# Nanobody substitutions against a plant 3'-5' exonuclease domain-containing protein

The target is a 3'-5' exonuclease domain-containing protein from flowering plants (Mesangiospermae), and the sequence used may cover only one domain. Its binding site is formed by helices and adjoining loops that mix hydrophobic and charged side chains.

Target sequence: MFRQPSSTSSNVSSKYNVQFSGVVIETTVTNKGSTAEDWVIEIRTLHNGRRIILGLDCEWRCPDKWGYLNKVATLQLCVDNKCLIIQMVYMDYFPQSLKDFLNDPNVTCVGVEVNDDVSRIRNEYGLSCSSTADIRELASRSYSLDAIFMYKPKPGLKDLALLVAGLDMEKPRYVVKSDWQAAVLDHEQIRYACIDAYASHRIGRKLLGLGN

Starting nanobody sequence: EVQLLESGGGLVQPGGSLRLSCAASGFTLSDYSMSWVRQAPGKGPEWVSGIIAKRGLIYYARSVKGRFTISRDNSKNTLYLQMNSLRAEDTAVYYCARGKEPLGGLPLVGHLPYRGQGTLVTVSS

Here is the predicted structure of the unmutated complex.
């Protein structure tokens, strides 16, 4: 059940229902630190001290000129069927509860080449992650990736999502190259960003032994 | 009740062939990703081959590619592993394993809650 985004970006801290692969992912899009804090509190309450596998992904506006790398525009976090999309450039503040969450050794951030994303949010926004695991590296311990992807030595998230979790992801080029720094994200951007973080979470959860 | 029953193992000379069968009951085989996993004496489990239910894609471990063929017969709810050009290194107990969820990914190596009792394949000269 999707809510329409507000016509004014300053009023949008909204929940969306992203339907994917037979599940509904409750997705919160925000540029407010208070909303990010509420999301973190909800996740911690639901997990009550248990290890958290946090799907993490980033998007940024394509540079206008070669040699430039725009700041990370969105940070996506996913646990179970709950996703937070933070519009980083427009955040009023980064709450201490979010900083503590990402630095909690009981929270492991997972994604394909996730350390690259973590380095970027640390350098650009001062957000550090204390525990990370690259899901391509984890998958290589459980499967013969070199035999499975003979002509693709670095399988991507789409490849791993199908192999490990049976998730059939779409990665349309016009969304991938869309303006991630837009004041209001459209439905396709929200869906794409949510699904990437969700897939990372599902793969990491299975490979780290917490479930399928 | 989910059940998987492997059969077809036995003693075979190097270079020989065997066909393993896995009869499934309590679920529709084609709805789930399926794997063959093997475990040699004193070693950890090794993934051999699998079919991903989504799109029906088939994969093989490097050590068996070109020699083994995974297939299924949906009318008999049975998974097969045709093993040709067998080597001493193929000696193991072979397990048929099902993914946890319909249209999910391949079963994890080392934790196989939906597997049979296994069938022993011995390749010896």

Residues are numbered sequentially along each chain, not by an antibody scheme. All structures and binding changes are computational predictions, not experimental observations. Each variant is compared with the working design, the best sequence up to that point.

## Ile52Leu

Ile52Leu, in the binder's CDR2 loop, is predicted to improve binding. Isoleucine rests against target Leu162 and Leu163, whereas leucine contacts only Leu162. Nearby, binder Lys54 gives up its contact with target Asp168 and gains a hydrogen bond to the backbone of target Gly166. The differently branched side chain may let the loop settle more favorably while staying hydrophobic. Leu52 is carried forward.

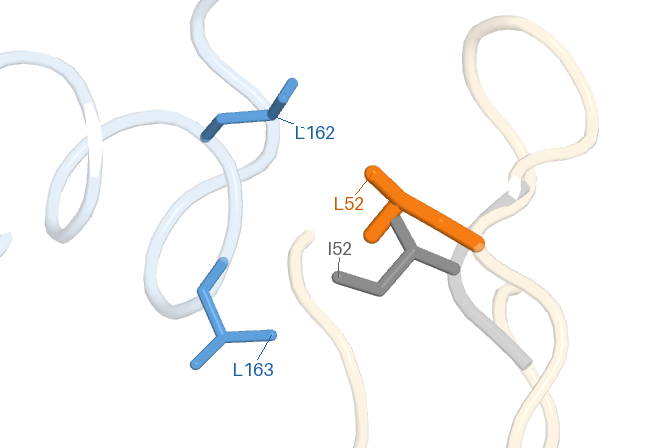
Ile52Leu is shown with the old side chain in gray, the new one in orange, and target Leu162 and Leu163 in blue. Dashes in these pictures mark polar contacts in a single prediction; the discussion ignores those that don't recur across predictions.

## Glu101Gln

With Glu101Gln in CDR3, predicted binding is greatly reduced. Binder Glu101 forms a salt bridge with target Arg202, which a neutral amide cannot retain. However, the variant has no reliable modelled pose, so the cause of the decline is uncertain. Glu101 stays.

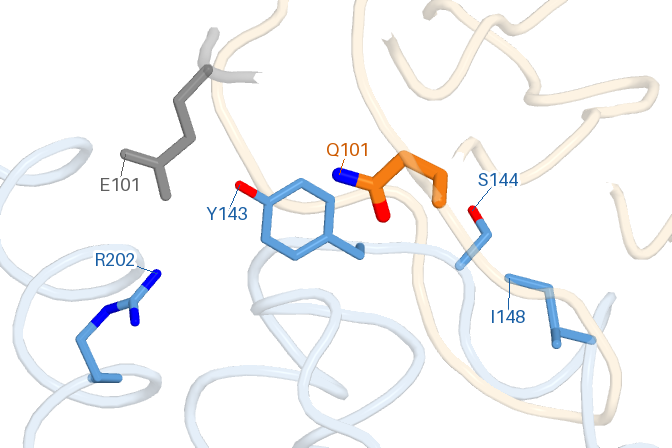
Glu101Gln is overlaid on the earlier design's pose, with target Tyr143, Ser144, Ile148 and Arg202.

## Gly104Arg

Gly104Arg makes the nanobody far less likely to bind, by the model. This CDR3 glycine only grazes target Ala165 and Gly166, and the arginine variant cannot be placed with confidence. The loop may lack room for a large side chain, or may need a backbone shape that glycine adopts most easily. Gly104 is kept.

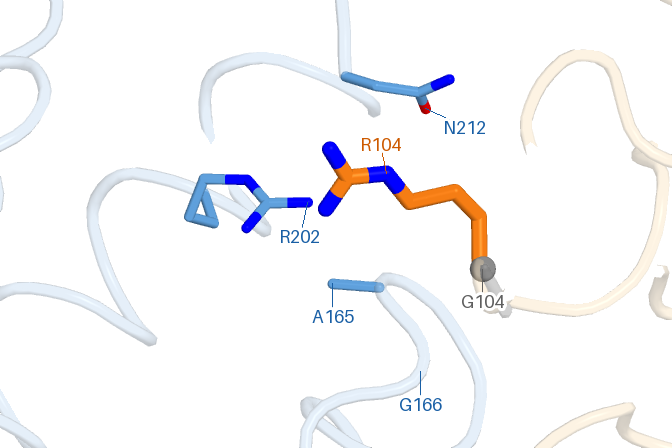
Gly104Arg is shown with target Ala165, Gly166, Arg202 and Asn212.

## Lys100Asp

The predicted effect of Lys100Asp, in CDR3, is positive. Neither the lysine in the working design nor the aspartate holds a consistent target contact, so contacts do not explain the gain. One possibility is that a negative charge better suits a loop that approaches target Arg202 and Lys206. Asp100 joins Leu52 in the working design.

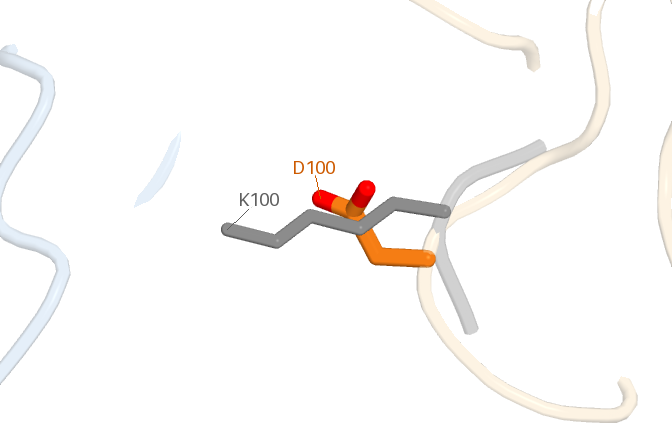
Lys100Asp is shown with no target residue close enough to be drawn.

## Lys54His

Lys54His, in CDR2, is predicted to impair binding. Lysine donates a hydrogen bond to the backbone of target Gly166. Histidine instead lies against target Leu162 and Asp168 and hydrogen-bonds to the latter. These contacts apparently do not make up for the backbone bond reached by the longer, more flexible lysine, which is retained.

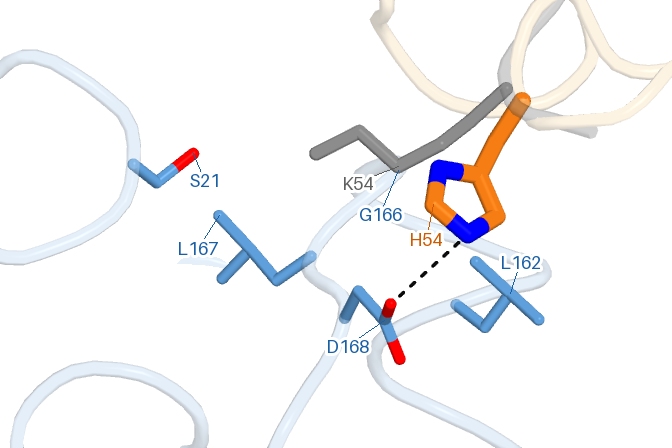
Lys54His appears with target residues including Leu162, Gly166 and Asp168.

## Gly105Ala

Predicted binding is sharply reduced by Gly105Ala. This CDR3 glycine lightly touches the target stretch from Leu162 to Gly166, as well as target Lys206. With alanine, the model finds no dependable binding arrangement. That a single methyl group has this effect suggests very little space or a strict backbone requirement. Gly105 stays.

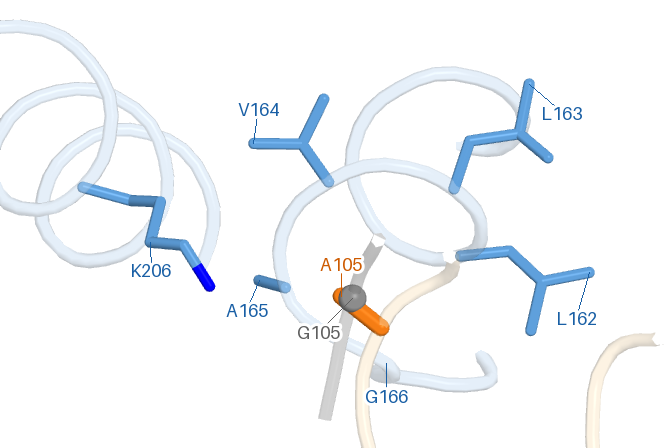
Gly105Ala is shown beside target Leu162 through Gly166 and Lys206.

## His111Asp

His111Asp leaves predicted binding essentially unchanged. The CDR3 histidine has no persistent target contact, and aspartate just brushes Asn212, the last residue of the target chain. Binder Leu106 loses its backbone hydrogen bond to target Lys206, with no evident net cost. Position 111 appears peripheral, and the substitution is not adopted.

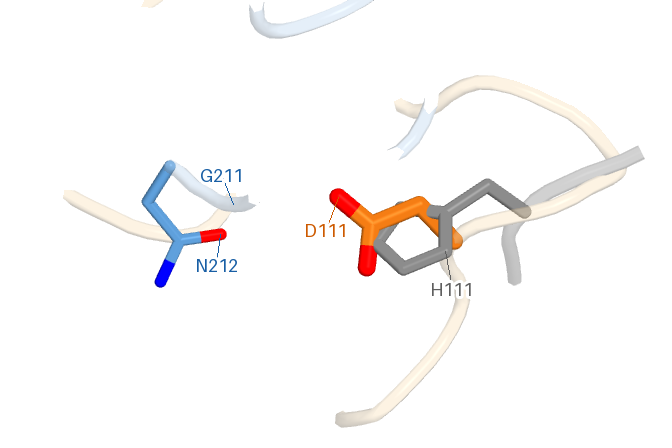
His111Asp is shown with target Gly211 and Asn212.

## Glu101Ser

The predicted effect of Glu101Ser is roughly neutral. The salt bridge to target Arg202 gives way to a hydrogen bond from serine to target Asn212, which may compensate. The salt bridge therefore seems dispensable, and loss of charge alone cannot account for the glutamine result. The working design keeps Glu101.

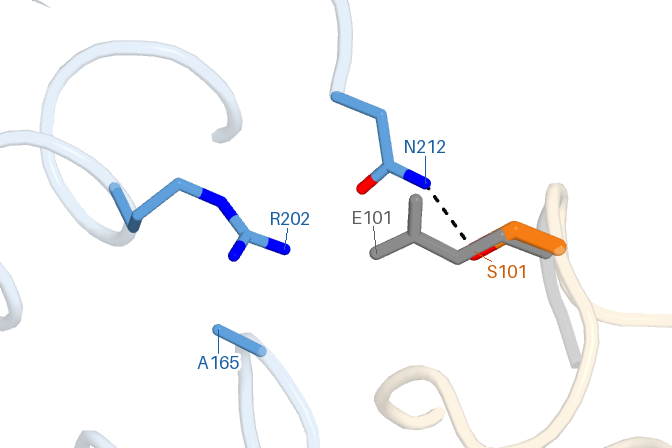
Glu101Ser appears with target Ala165, Arg202 and Asn212.

## Gly104Leu

Gly104Leu is predicted to diminish binding severely. Glycine skims target Ala165 and Gly166, while the leucine variant yields no trustworthy complex. A hydrophobic side chain thus fares like the charged arginine, which points to size or backbone geometry more than to charge. The substitution is dropped.

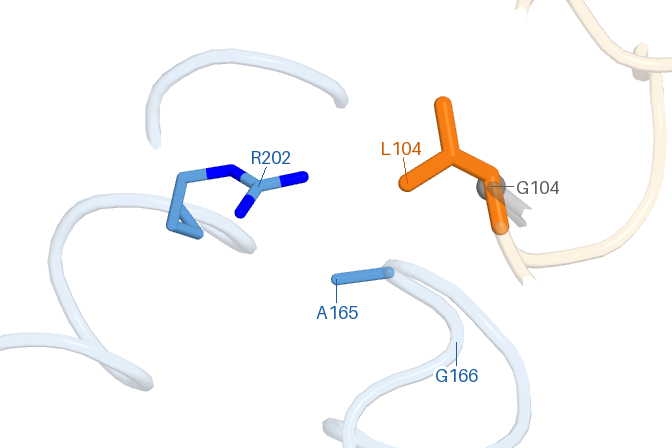
Gly104Leu is shown with target Ala165, Gly166 and Arg202.

## Gly104Lys

For Gly104Lys, the predicted effect is strongly negative. The nanobody's position on the target again becomes uncertain once glycine is replaced. Even a flexible side chain seems hard to accommodate next to target Ala165 and Gly166, and Gly104 remains.

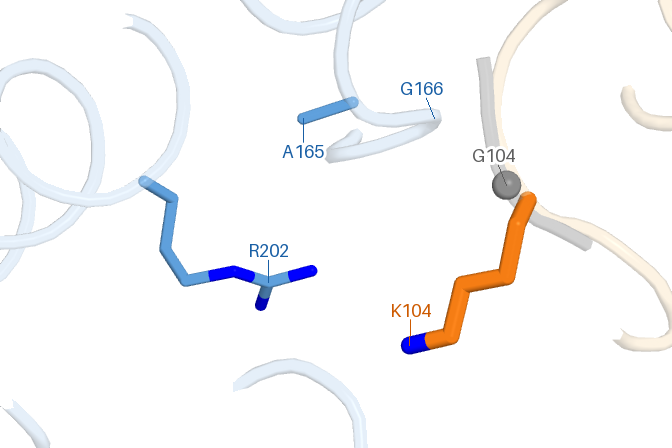
Gly104Lys is drawn alongside target Ala165, Gly166 and Arg202.

## Leu108Asp

Leu108Asp, in CDR3, is predicted to boost binding. Leucine lies against target Tyr143, Lys206 and Leu207. Aspartate sits against target Ser142 and Tyr143, and the binder's framework residue Trp47 gains a contact with the same tyrosine. A short, acidic side chain may suit these hydroxyl-bearing residues and the nearby positive charge, although it forms no modelled salt bridge. Asp108 is carried forward with Leu52 and Asp100.

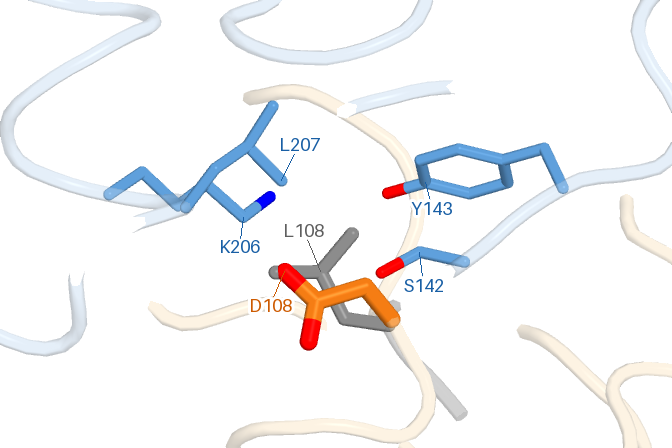
Leu108Asp is shown with target Ser142, Tyr143, Lys206 and Leu207.

## Asp108Pro

The Asp108Pro variant is less likely to bind, by the model. Proline keeps the contact with target Tyr143 but trades target Ser142 for Lys206, and binder Leu106 no longer packs against Tyr143. Removing the charge and constraining the backbone may both disturb the loop's fit around this tyrosine. Asp108 is retained.

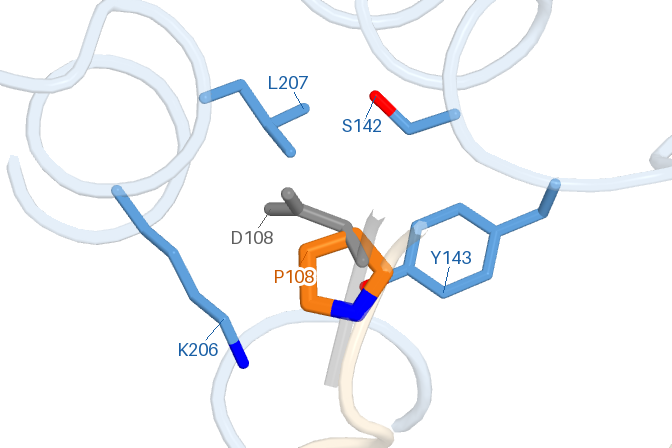
Asp108Pro appears with target Ser142, Tyr143, Lys206 and Leu207.

## Gly104Leu in the Asp108 background

Repeated with binder Asp108 in place, Gly104Leu is again predicted to impair binding greatly. Glycine still makes only glancing contact with target Ala165 and Gly166, and leucine again leaves the complex poorly defined. The change at position 108 does not appear to relax the preference for glycine, which stays.

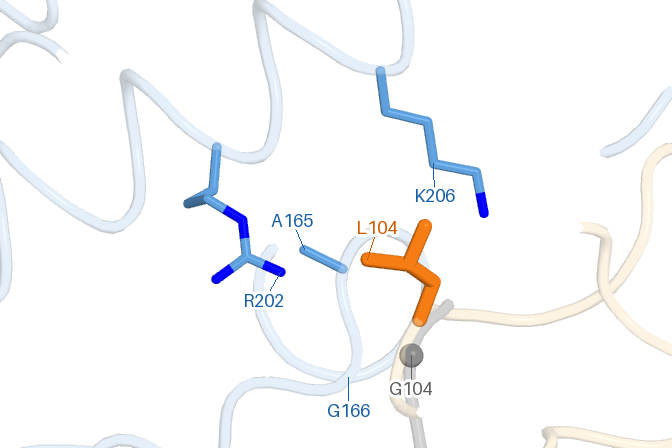
Gly104Leu is shown with target Ala165, Gly166, Arg202 and Lys206.

## Leu103Gln

Predicted binding is reduced with Leu103Gln, in CDR3. Leucine is in marginal contact with target Gly166, and glutamine is in similarly faint contact with target Ala165 and Gly166. Further along the loop, binder Asp108 loses its contact with target Ser142, so the cost may arise indirectly through loop shape. Leu103 is kept.

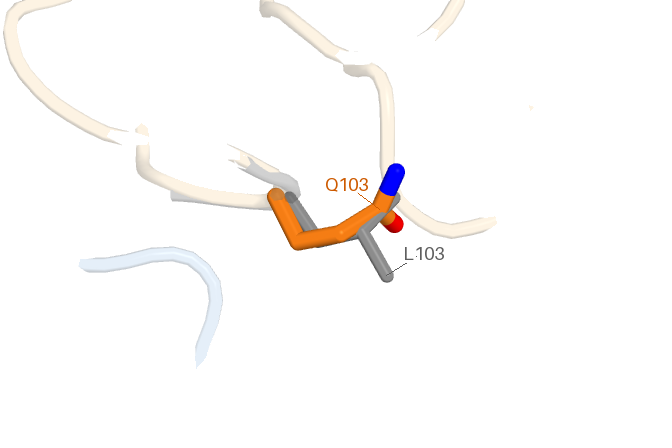
Leu103Gln is shown with no target residue near enough to appear.

## Gly110Asn

With Gly110Asn, the nanobody is about as likely to bind as before, by the model. The CDR3 glycine scarcely reaches target Ser142, whereas asparagine hydrogen-bonds to it and to the backbone of target Arg141. Binder Asp108 also gains a hydrogen bond to Ser142, but both it and binder Trp47 lose their packing against target Tyr143. The gains and losses plausibly cancel, and Gly110 remains.

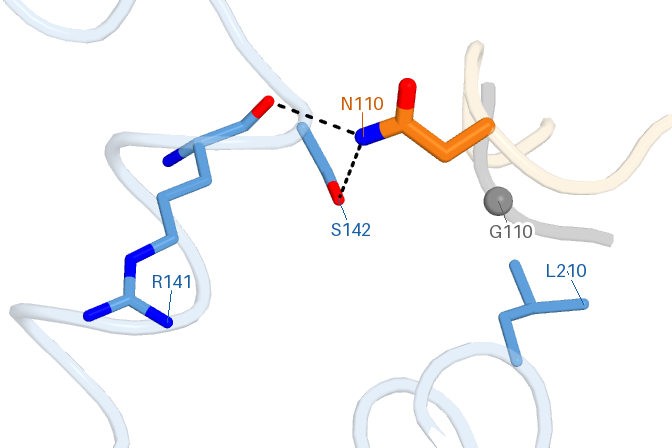
Gly110Asn appears with target Arg141, Ser142 and Leu210.

## Arg55Leu

Arg55Leu, in CDR2, has a strongly negative predicted effect. In the working design, arginine only brushes target Leu162 and Asp168. Leucine retains a light touch on Leu162, and binder Val109 loses its contact with target Ser142. These small changes do not readily explain so large a decline. Lost charge attraction may contribute, since Arg55 forms a salt bridge with target Asp168 in the starting complex. Arg55 stays.

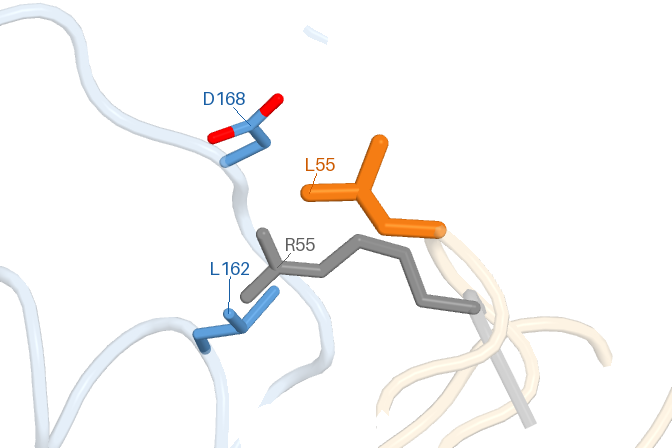
Arg55Leu is shown with target Leu162 and Asp168.

## Ile52Leu + Lys100Asp + Leu108Asp

The best design of the series carries Ile52Leu + Lys100Asp + Leu108Asp. Its predicted binding is greatly improved over the starting nanobody, and its interface is modelled with confidence.

Final nanobody sequence: EVQLLESGGGLVQPGGSLRLSCAASGFTLSDYSMSWVRQAPGKGPEWVSGILAKRGLIYYARSVKGRFTISRDNSKNTLYLQMNSLRAEDTAVYYCARGDEPLGGLPDVGHLPYRGQGTLVTVSS

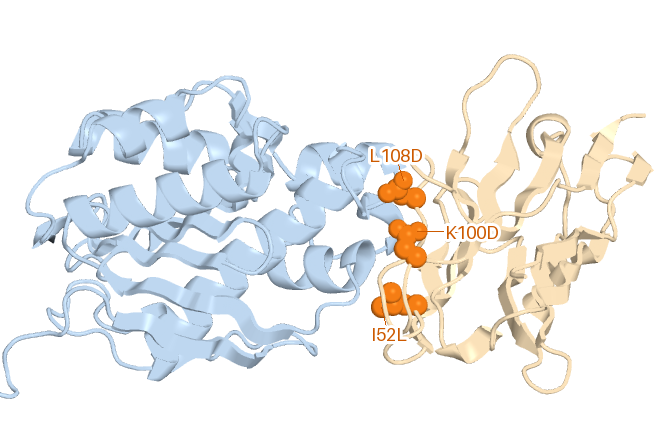
The whole final complex is shown with the target in pale blue, the binder in pale orange, and the side chains that differ from the start as orange spheres.

## What the predictions favor

The predictions favor a binder that covers the target's hydrophobic residues with aromatic and aliphatic side chains. Binder Trp47 meets target Tyr143 and Ile148, binder Tyr59 meets target Ile148 and Leu163, and binder Leu52 meets target Leu162. Binder Leu106 rests on target Tyr143 and Leu163, and its backbone hydrogen-bonds to both and to target Lys206. Binder Arg62 adds a salt bridge to target Asp146, and binder Val109 contacts target Ser142. Of these binder positions only 52 is varied here, so the roles of the others rest on the modelled structure alone.

Around this core, the model prefers Lys54 and Arg55 in the binder's CDR2 and aspartate at CDR3 positions 100 and 108. Binder position 101 accepts glutamate or serine but not glutamine. The predictions argue most strongly against that glutamine, against adding a side chain at Gly104 or Gly105, and against leucine at 55. Histidine at 54, glutamine at 103 and proline at 108 are also disfavored. Extra hydrogen bonds bring no predicted gain where they come with lost packing against target Tyr143.